The target was a DUF2958 domain-containing protein: MTTLLNDTLRAQLRANSLFAAENHRFDPPPVVKLFTPNAGATWLLSELDAEDIAFGLCDLGMGFPELGFVSLAELEAFRGHWGLPIERDLHFIADKPLSAYAREAHLAGRIVA

The starting minibinder was: SEAEFDARVRGKIAHFRYLLEEMPDAAQLYDHQVRAKKRLGITDLTDDEQVERLVAAIRERRDSQVSLLQ

In silico complex, binder last:
């Protein structure tokens, strides 16, 4: 089993999920960037609940980046061309809220991060 | 649970409404809720049956989006 998220990232994502549940105006910066090395997809995730359902900006490489939910189990199980898994961008540091990334992605047709 | 996810989706509906009120160009934020509402003809989020249909569509997208990359 590959692990896309370490304990520190999981804790931050979980804390965001709990805070969002009580505060509908909460608009945190994304915590982690995941991507497919050969399929053009990218995710900026800000939340993860107790059932490992993430929330974030999802870009499948089809020109329609969108805020939404995605299963972490699906992300961890994915194998693309040549069997390559989804990877975490180790250099990603968010500089604005998730909604700002979503706005920029809409204008560009893809996540710019 | 299904009930916990339903509540979470309803929270994001409220979140999106807040974004629309505070950011005049928030309609530029693509949200799978917006696309599912258009596809399903959902027009009234005070109607529980329409919201239940929206939640089901969002759940299906949650579980299937990665498979679209195959």
């Amino acid at each position: 089993m590959t692990t896309l998220l370490n304990d520190t990232l999981r804790a931050q994502l979980r804390a965001n999920s709990l805070f969002a549940a009580e505060n509908h105006r909460f608009d945190p910066p994304p915590v982690v960037k995941l991507f497919t090395p050969n399929a053009g997809a990218t995710w900026l995730l800000s939340e993860l609940d107790a059932e490992d359902i993430a929330f974030g900006l999802c870009d499948l490489g089809m020109g329609f980046p969108e805020l939404g939910f995605v299963s972490l189990a699906e992300l961890e199980a994915f194998r693309g061309h040549w069997g390559l898994p989804i990877e975490r961008d180790l250099h990603f540091i968010a500089d604005k809220p998730l909604s700002a990334y979503a706005r920029e992605a809409h204008l560009a047709g893809r996540i710019v991060a | 649970s299904e009930a916990e996810f339903d509540a979470r989706v309803r929270g994001k509906i409220a979140h999106f409404r807040y974004l629309l009120e505070e950011m005049p160009d928030a309609a530029q934020l693509y949200d799978h809720q917006v696309r599912a509402k258009k596809r399903l003809g959902i027009t009234d989020l005070t109607d529980d049956e329409q919201v239940e249909r929206l939640v089901a569509a969002i759940r299906e997208r949650r579980d299937s989006q990665v498979s679209l990359l195959q």

All structures and binding effects here were computed, not measured.

The first mutation, R62K, replaced a binder arginine in helix 4 that lay against target Ile53, Phe69 and Val70. The bottom line was far poorer predicted binding than for the starting design, which remained the parent. Lysine gained a backbone hydrogen bond with target Ser71 but lost Val70, suggesting that arginine's longer, flatter side chain fitted better.

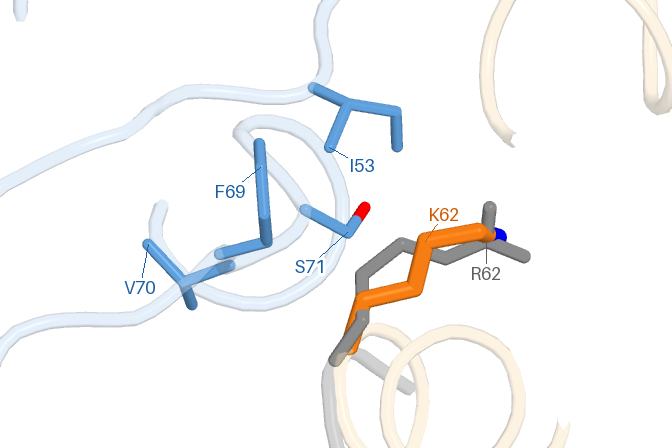
R62K beside target Ile53, Phe69, Val70 and Ser71, with the old side chain gray, the new one orange and target residues blue. Each close-up shows one of several predicted models, with close polar atoms joined by dashes; the text counts only contacts that most of the models share.

R8L removed a helix 1 arginine that formed salt bridges with target Glu47 and Asp49, touched Phe69 and hydrogen-bonded to the Ile53 backbone. After this mutation, predicted affinity was much lower. Leucine lay against target Ala20 and Ala21 instead, a nonpolar contact that probably could not repay the lost charge pairing.

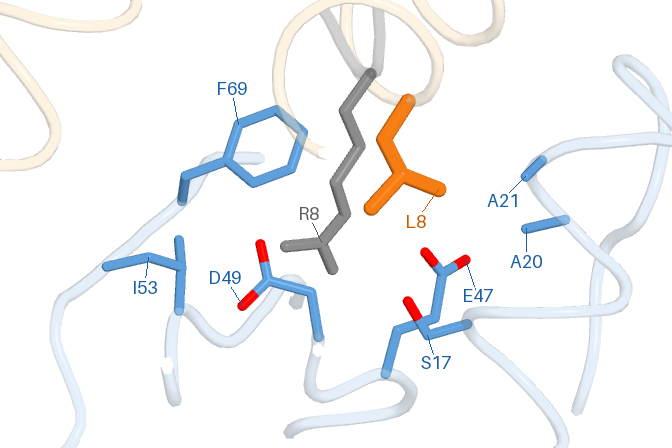
R8L with target Ala20, Ala21, Glu47 and Asp49.

D63T changed a helix 4 aspartate that grazed target Glu74. Modelled engagement of the target waned. Threonine made only glancing contacts, so the cause may have been indirect: binder Arg35 lost its salt bridge to target Glu66, and helix 2 lost some packing.

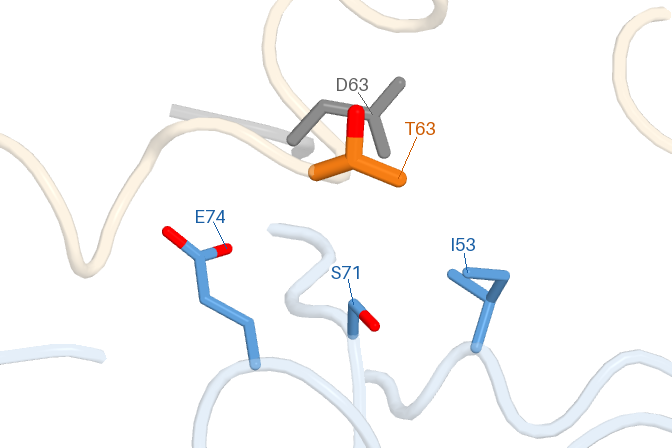
D63T near target Ile53, Ser71 and Glu74.

Q65W enlarged a helix 4 glutamine that nestled against target Cys58, Leu60 and Val70 and hydrogen-bonded to Trp43 and the Phe69 backbone. This mutant was predicted to engage the target far less strongly than the parent did. Tryptophan kept most contacts and reached target Glu66 but lost the Trp43 bond, which extra bulk apparently could not replace.

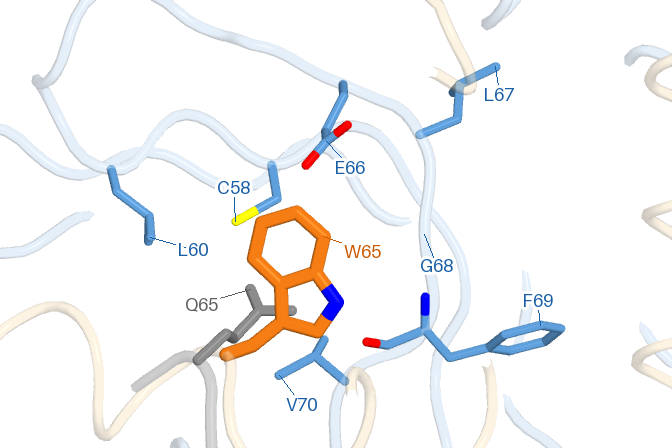
Q65W among target Cys58, Leu60, Glu66 and Val70.

K12M replaced a helix 1 lysine that paired with target Glu47 and rested on Phe55 and Phe69. The computed binding verdict was strongly unfavorable. The mutant could not be placed reliably, leaving its contacts unknown. Methionine resembles lysine's hydrocarbon stem, so the missing charge was the likely cause.

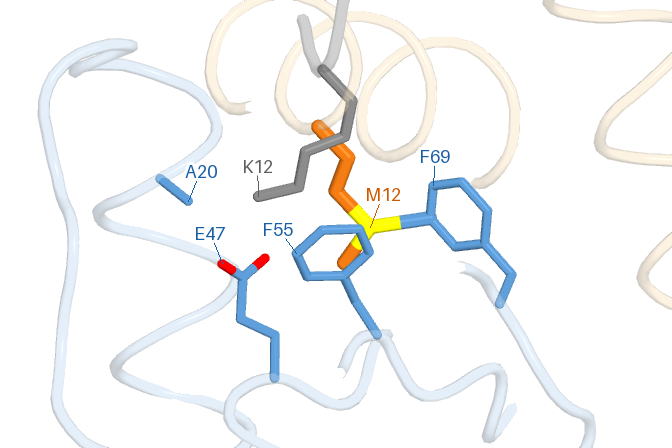
K12M with target Glu47, Phe55 and Phe69.

D63P+Q65Y altered both the aspartate near target Glu74 and the glutamine bonded to target Trp43. The net result was much poorer predicted binding. Tyrosine hydrogen-bonded to target Glu66 but gave up glutamine's hydrogen bonds, and binder Arg61 lost its salt bridge. Proline hardly met the target and may have strained helix 4, so either mutation could have contributed.

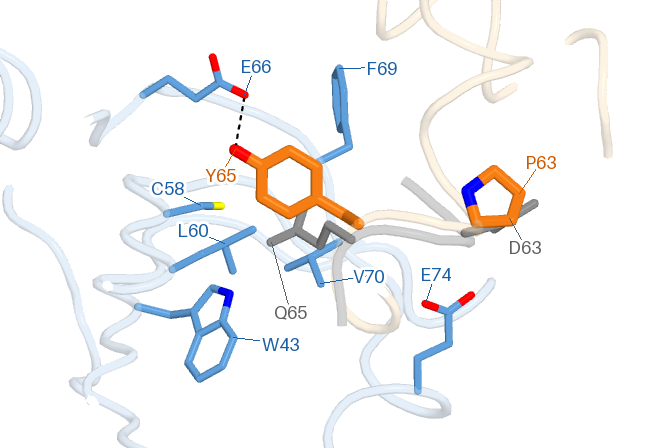
D63P+Q65Y with target Trp43, Cys58, Glu66 and Glu74.

L29M exchanged a helix 2 leucine that leaned on target Ala102 and Arg103. Afterward, expected affinity was about the same, and the parent was kept. Methionine preserved both contacts and added target Ser99, consistent with one medium-sized hydrophobic residue standing in for another.

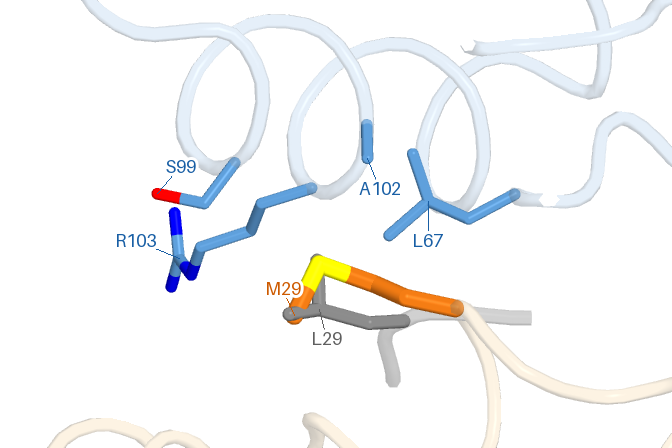
L29M beside target Ser99, Ala102 and Arg103.

R8Y put an aromatic ring in place of the arginine bridging target Glu47 and Asp49. Predicted engagement fell sharply. Tyrosine hydrogen-bonded to Glu47 and still touched Asp49 and Phe69, but a neutral donor seemed a poor substitute for a cation between two carboxylates.

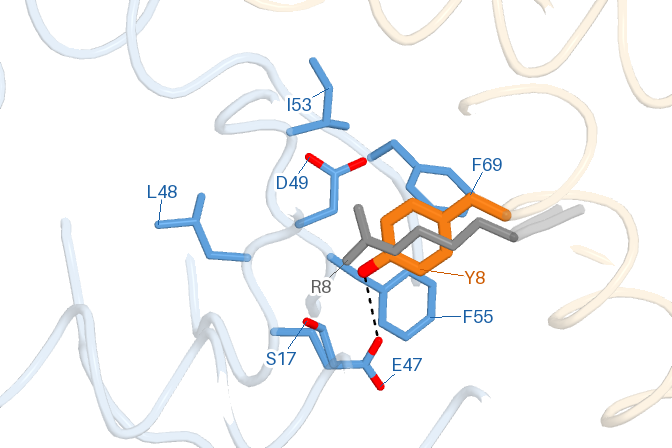
R8Y with target Glu47, Asp49 and Phe69.

A14T+A26E changed a helix 1 alanine touching target His24 and a helix 2 alanine with no consistent partner. In the model, this mutant engaged the target more strongly than the parent did, and it became the new parent. Binder Thr14 only brushed His24, while Glu26 took over the salt bridge to target Arg103 from binder Asp25. A better-placed carboxylate was a plausible reason, though neither mutation was tested alone.

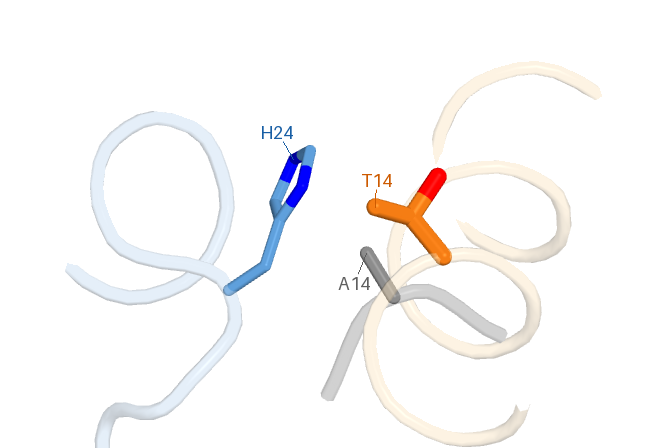
A14T beside target His24.

L29F+R62I replaced the arginine on target Ile53 and Phe69 and the leucine that now touched target Leu67, Ala102, Arg103 and His106. For this pair, the predicted verdict was strongly unfavorable. Phenylalanine lost both packing and a backbone hydrogen bond with Leu67, while isoleucine kept arginine's contacts and added target Val70. The rigid ring, the lost charge or both may have been responsible.

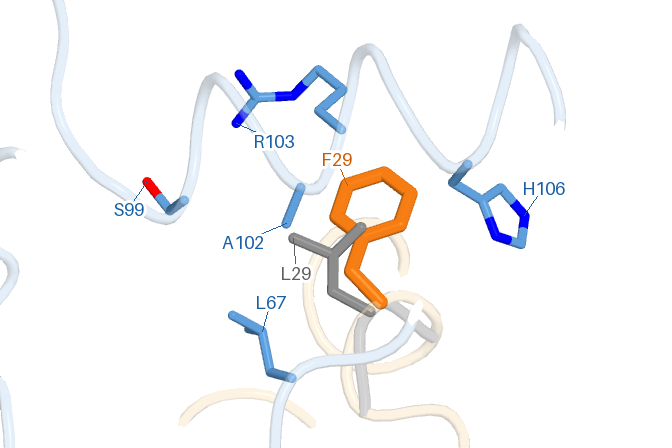
L29F among target Leu67, Ala102, Arg103 and His106.

R61K shortened a helix 4 arginine paired with target Glu66. The upshot was poorer predicted binding. Lysine kept the salt bridge, so its own contacts did not explain the result, although binder Leu29 lost its backbone bond to target Leu67.

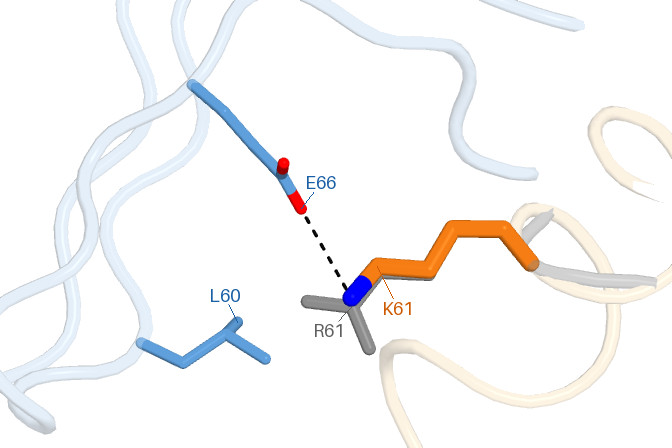
R61K near target Leu60 and Glu66.

R8Y was then made in the current parent, again removing the arginine between target Glu47 and Asp49. After the exchange, computed affinity was lower. Tyrosine hydrogen-bonded to Glu47 as before and also touched target Ser17, but the missing salt bridges probably mattered more.

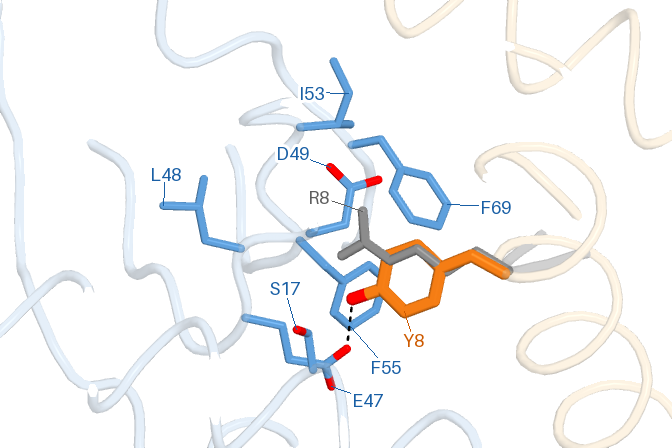
R8Y with target Ser17, Glu47, Asp49 and Phe69.

I58M changed a helix 4 isoleucine resting on target Phe69. Modelled engagement waned steeply. Methionine still touched Phe69, but binder Leu29 lost its bond to target Leu67 and its packing with Ala102 and His106. The branched isoleucine may have helped hold the binder's helices in position.

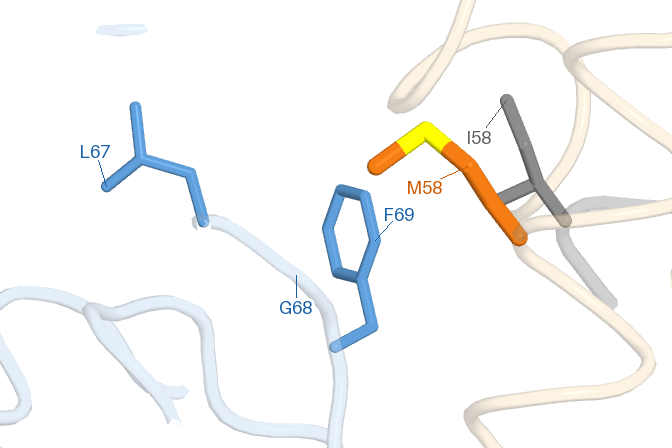
I58M beside target Leu67, Gly68 and Phe69.

R61Q+Q65V replaced the helix 4 partners of target Glu66 and Trp43. This mutant was expected to engage the target far less strongly than the parent did. Binder Gln61 merely skimmed Glu66, and Val65 retained only target Val70. Losing a salt bridge, hydrogen bonds and packing together probably explained the drop.

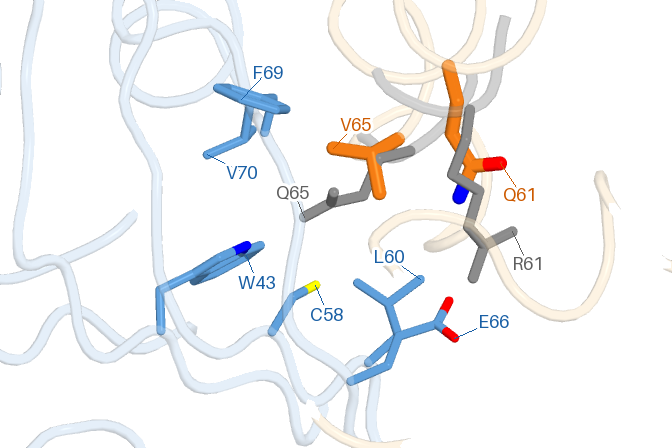
R61Q+Q65V with target Trp43, Glu66 and Val70.

R8E+E26S reversed the charge facing target Glu47 and Asp49 and removed the glutamate paired with target Arg103. Here the computed verdict was strongly unfavorable. No dependable binding geometry emerged. Repulsion from the acidic patch was a likely cause, though it could not be separated from the loss of binder Glu26.

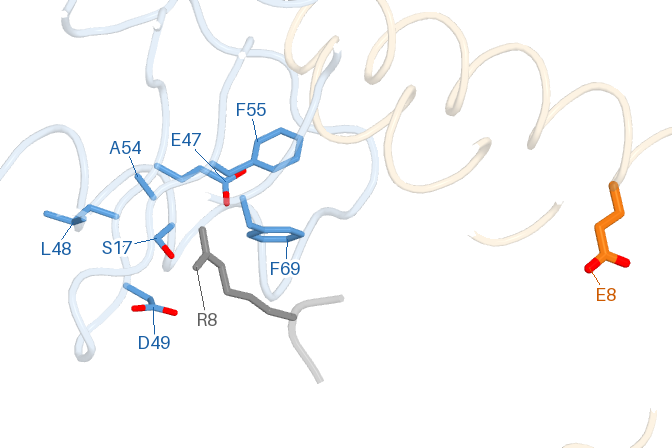
R8E, with the mutant laid onto the parent's pose, near target Glu47 and Asp49.

V9A trimmed a helix 1 valine that touched target Phe69. The bottom line was improved predicted binding, and this mutant became the parent. Alanine scarcely reached Phe69, while binder Arg35 regained a salt bridge to target Glu66. A smaller residue may have let its neighbors settle more comfortably around the ring.

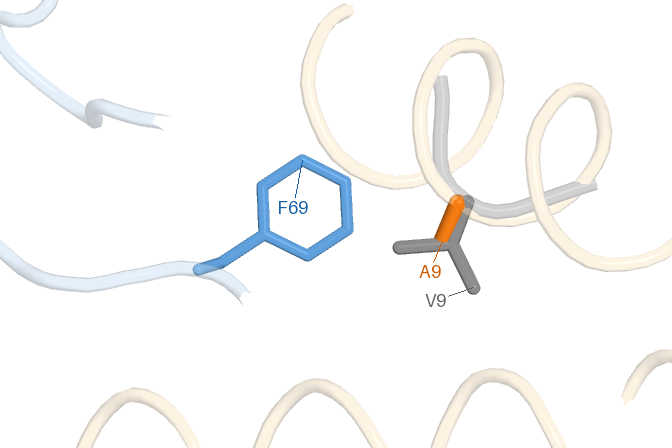
V9A beside target Phe69.

L29E+L68M replaced the helix 2 leucine against target Leu67, Ala102, Arg103 and His106, and a helix 4 leucine on target Leu60. After these mutations, predicted affinity was much lower. Methionine kept Leu60, whereas glutamate retained only Arg103. That pointed to the loss of hydrophobic packing at position 29, without isolating it.

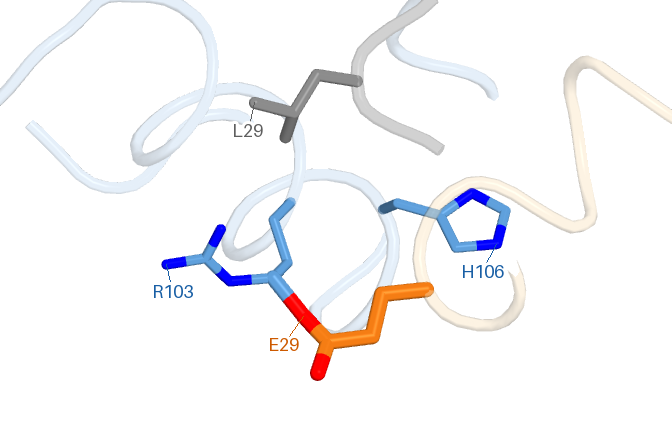
L29E near target Arg103 and His106, with the parent laid onto the mutant's pose.

G11Q added a side chain to a helix 1 glycine in faint contact with target His24. Modelled engagement persisted essentially unchanged, and the parent was retained. Glutamine lay against His24 and hydrogen-bonded to the target's Ala21 backbone, gains perhaps offset by the cost of ordering and desolvating it.

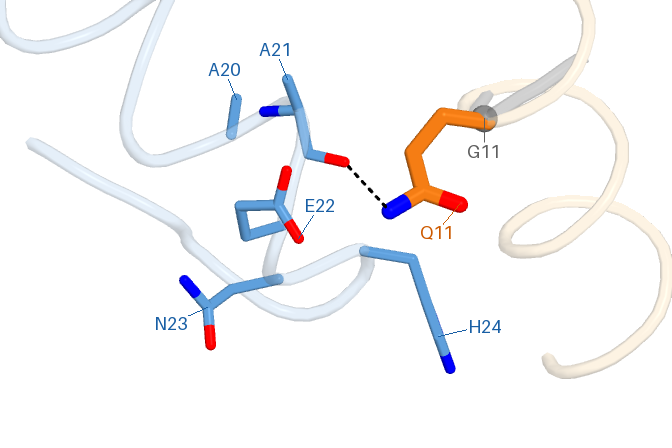
G11Q with target Ala21 and His24.

D63L+L68Y changed two helix 4 residues, the aspartate near the like charge of target Glu74 and the leucine on target Leu60. This mutant was predicted to engage the target less strongly than the parent did. Binder Leu63 grazed target Ser71 and Glu74, and Tyr68 spanned target Leu60 and Met62. These seemingly helpful changes left the decline unexplained.

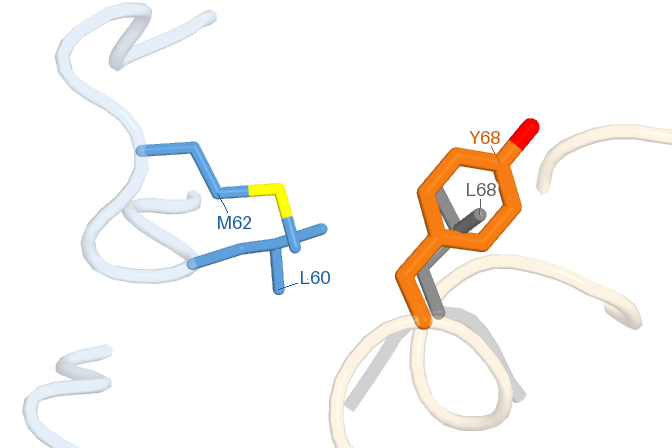
L68Y beside target Leu60 and Met62.

The best design carried V9A+A14T+A26E and was predicted to bind far better than the start: SEAEFDARARGKITHFRYLLEEMPDEAQLYDHQVRAKKRLGITDLTDDEQVERLVAAIRERRDSQVSLLQ

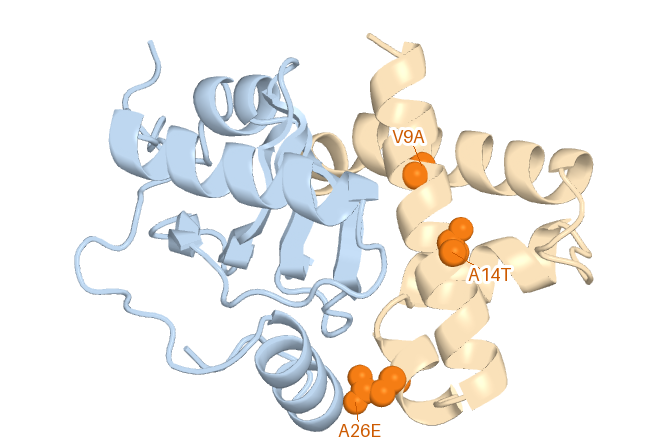
The final complex, with the target pale blue, the binder pale orange and the side chains of V9A+A14T+A26E as orange spheres.

Overall, the predictions favored matched charges around well-fitted hydrophobic contacts. Binder Arg8 and Lys12 served the target's Glu47 and Asp49 patch, Arg35 and Arg61 met target Glu66, and Glu26 met target Arg103. Binder Phe5, Ile58 and Arg62 surrounded target Phe69, with alanine preferred to valine at position 9. Position 29 suited leucine or methionine, position 65 suited a glutamine able to bond to target Trp43, and binder Leu68 and Leu69 covered target Leu60. The predictions disfavored removing the positive charge at 8 or 12, substituting lysine at 61 or 62, placing methionine at 58, and putting an aromatic or small nonpolar residue at 65.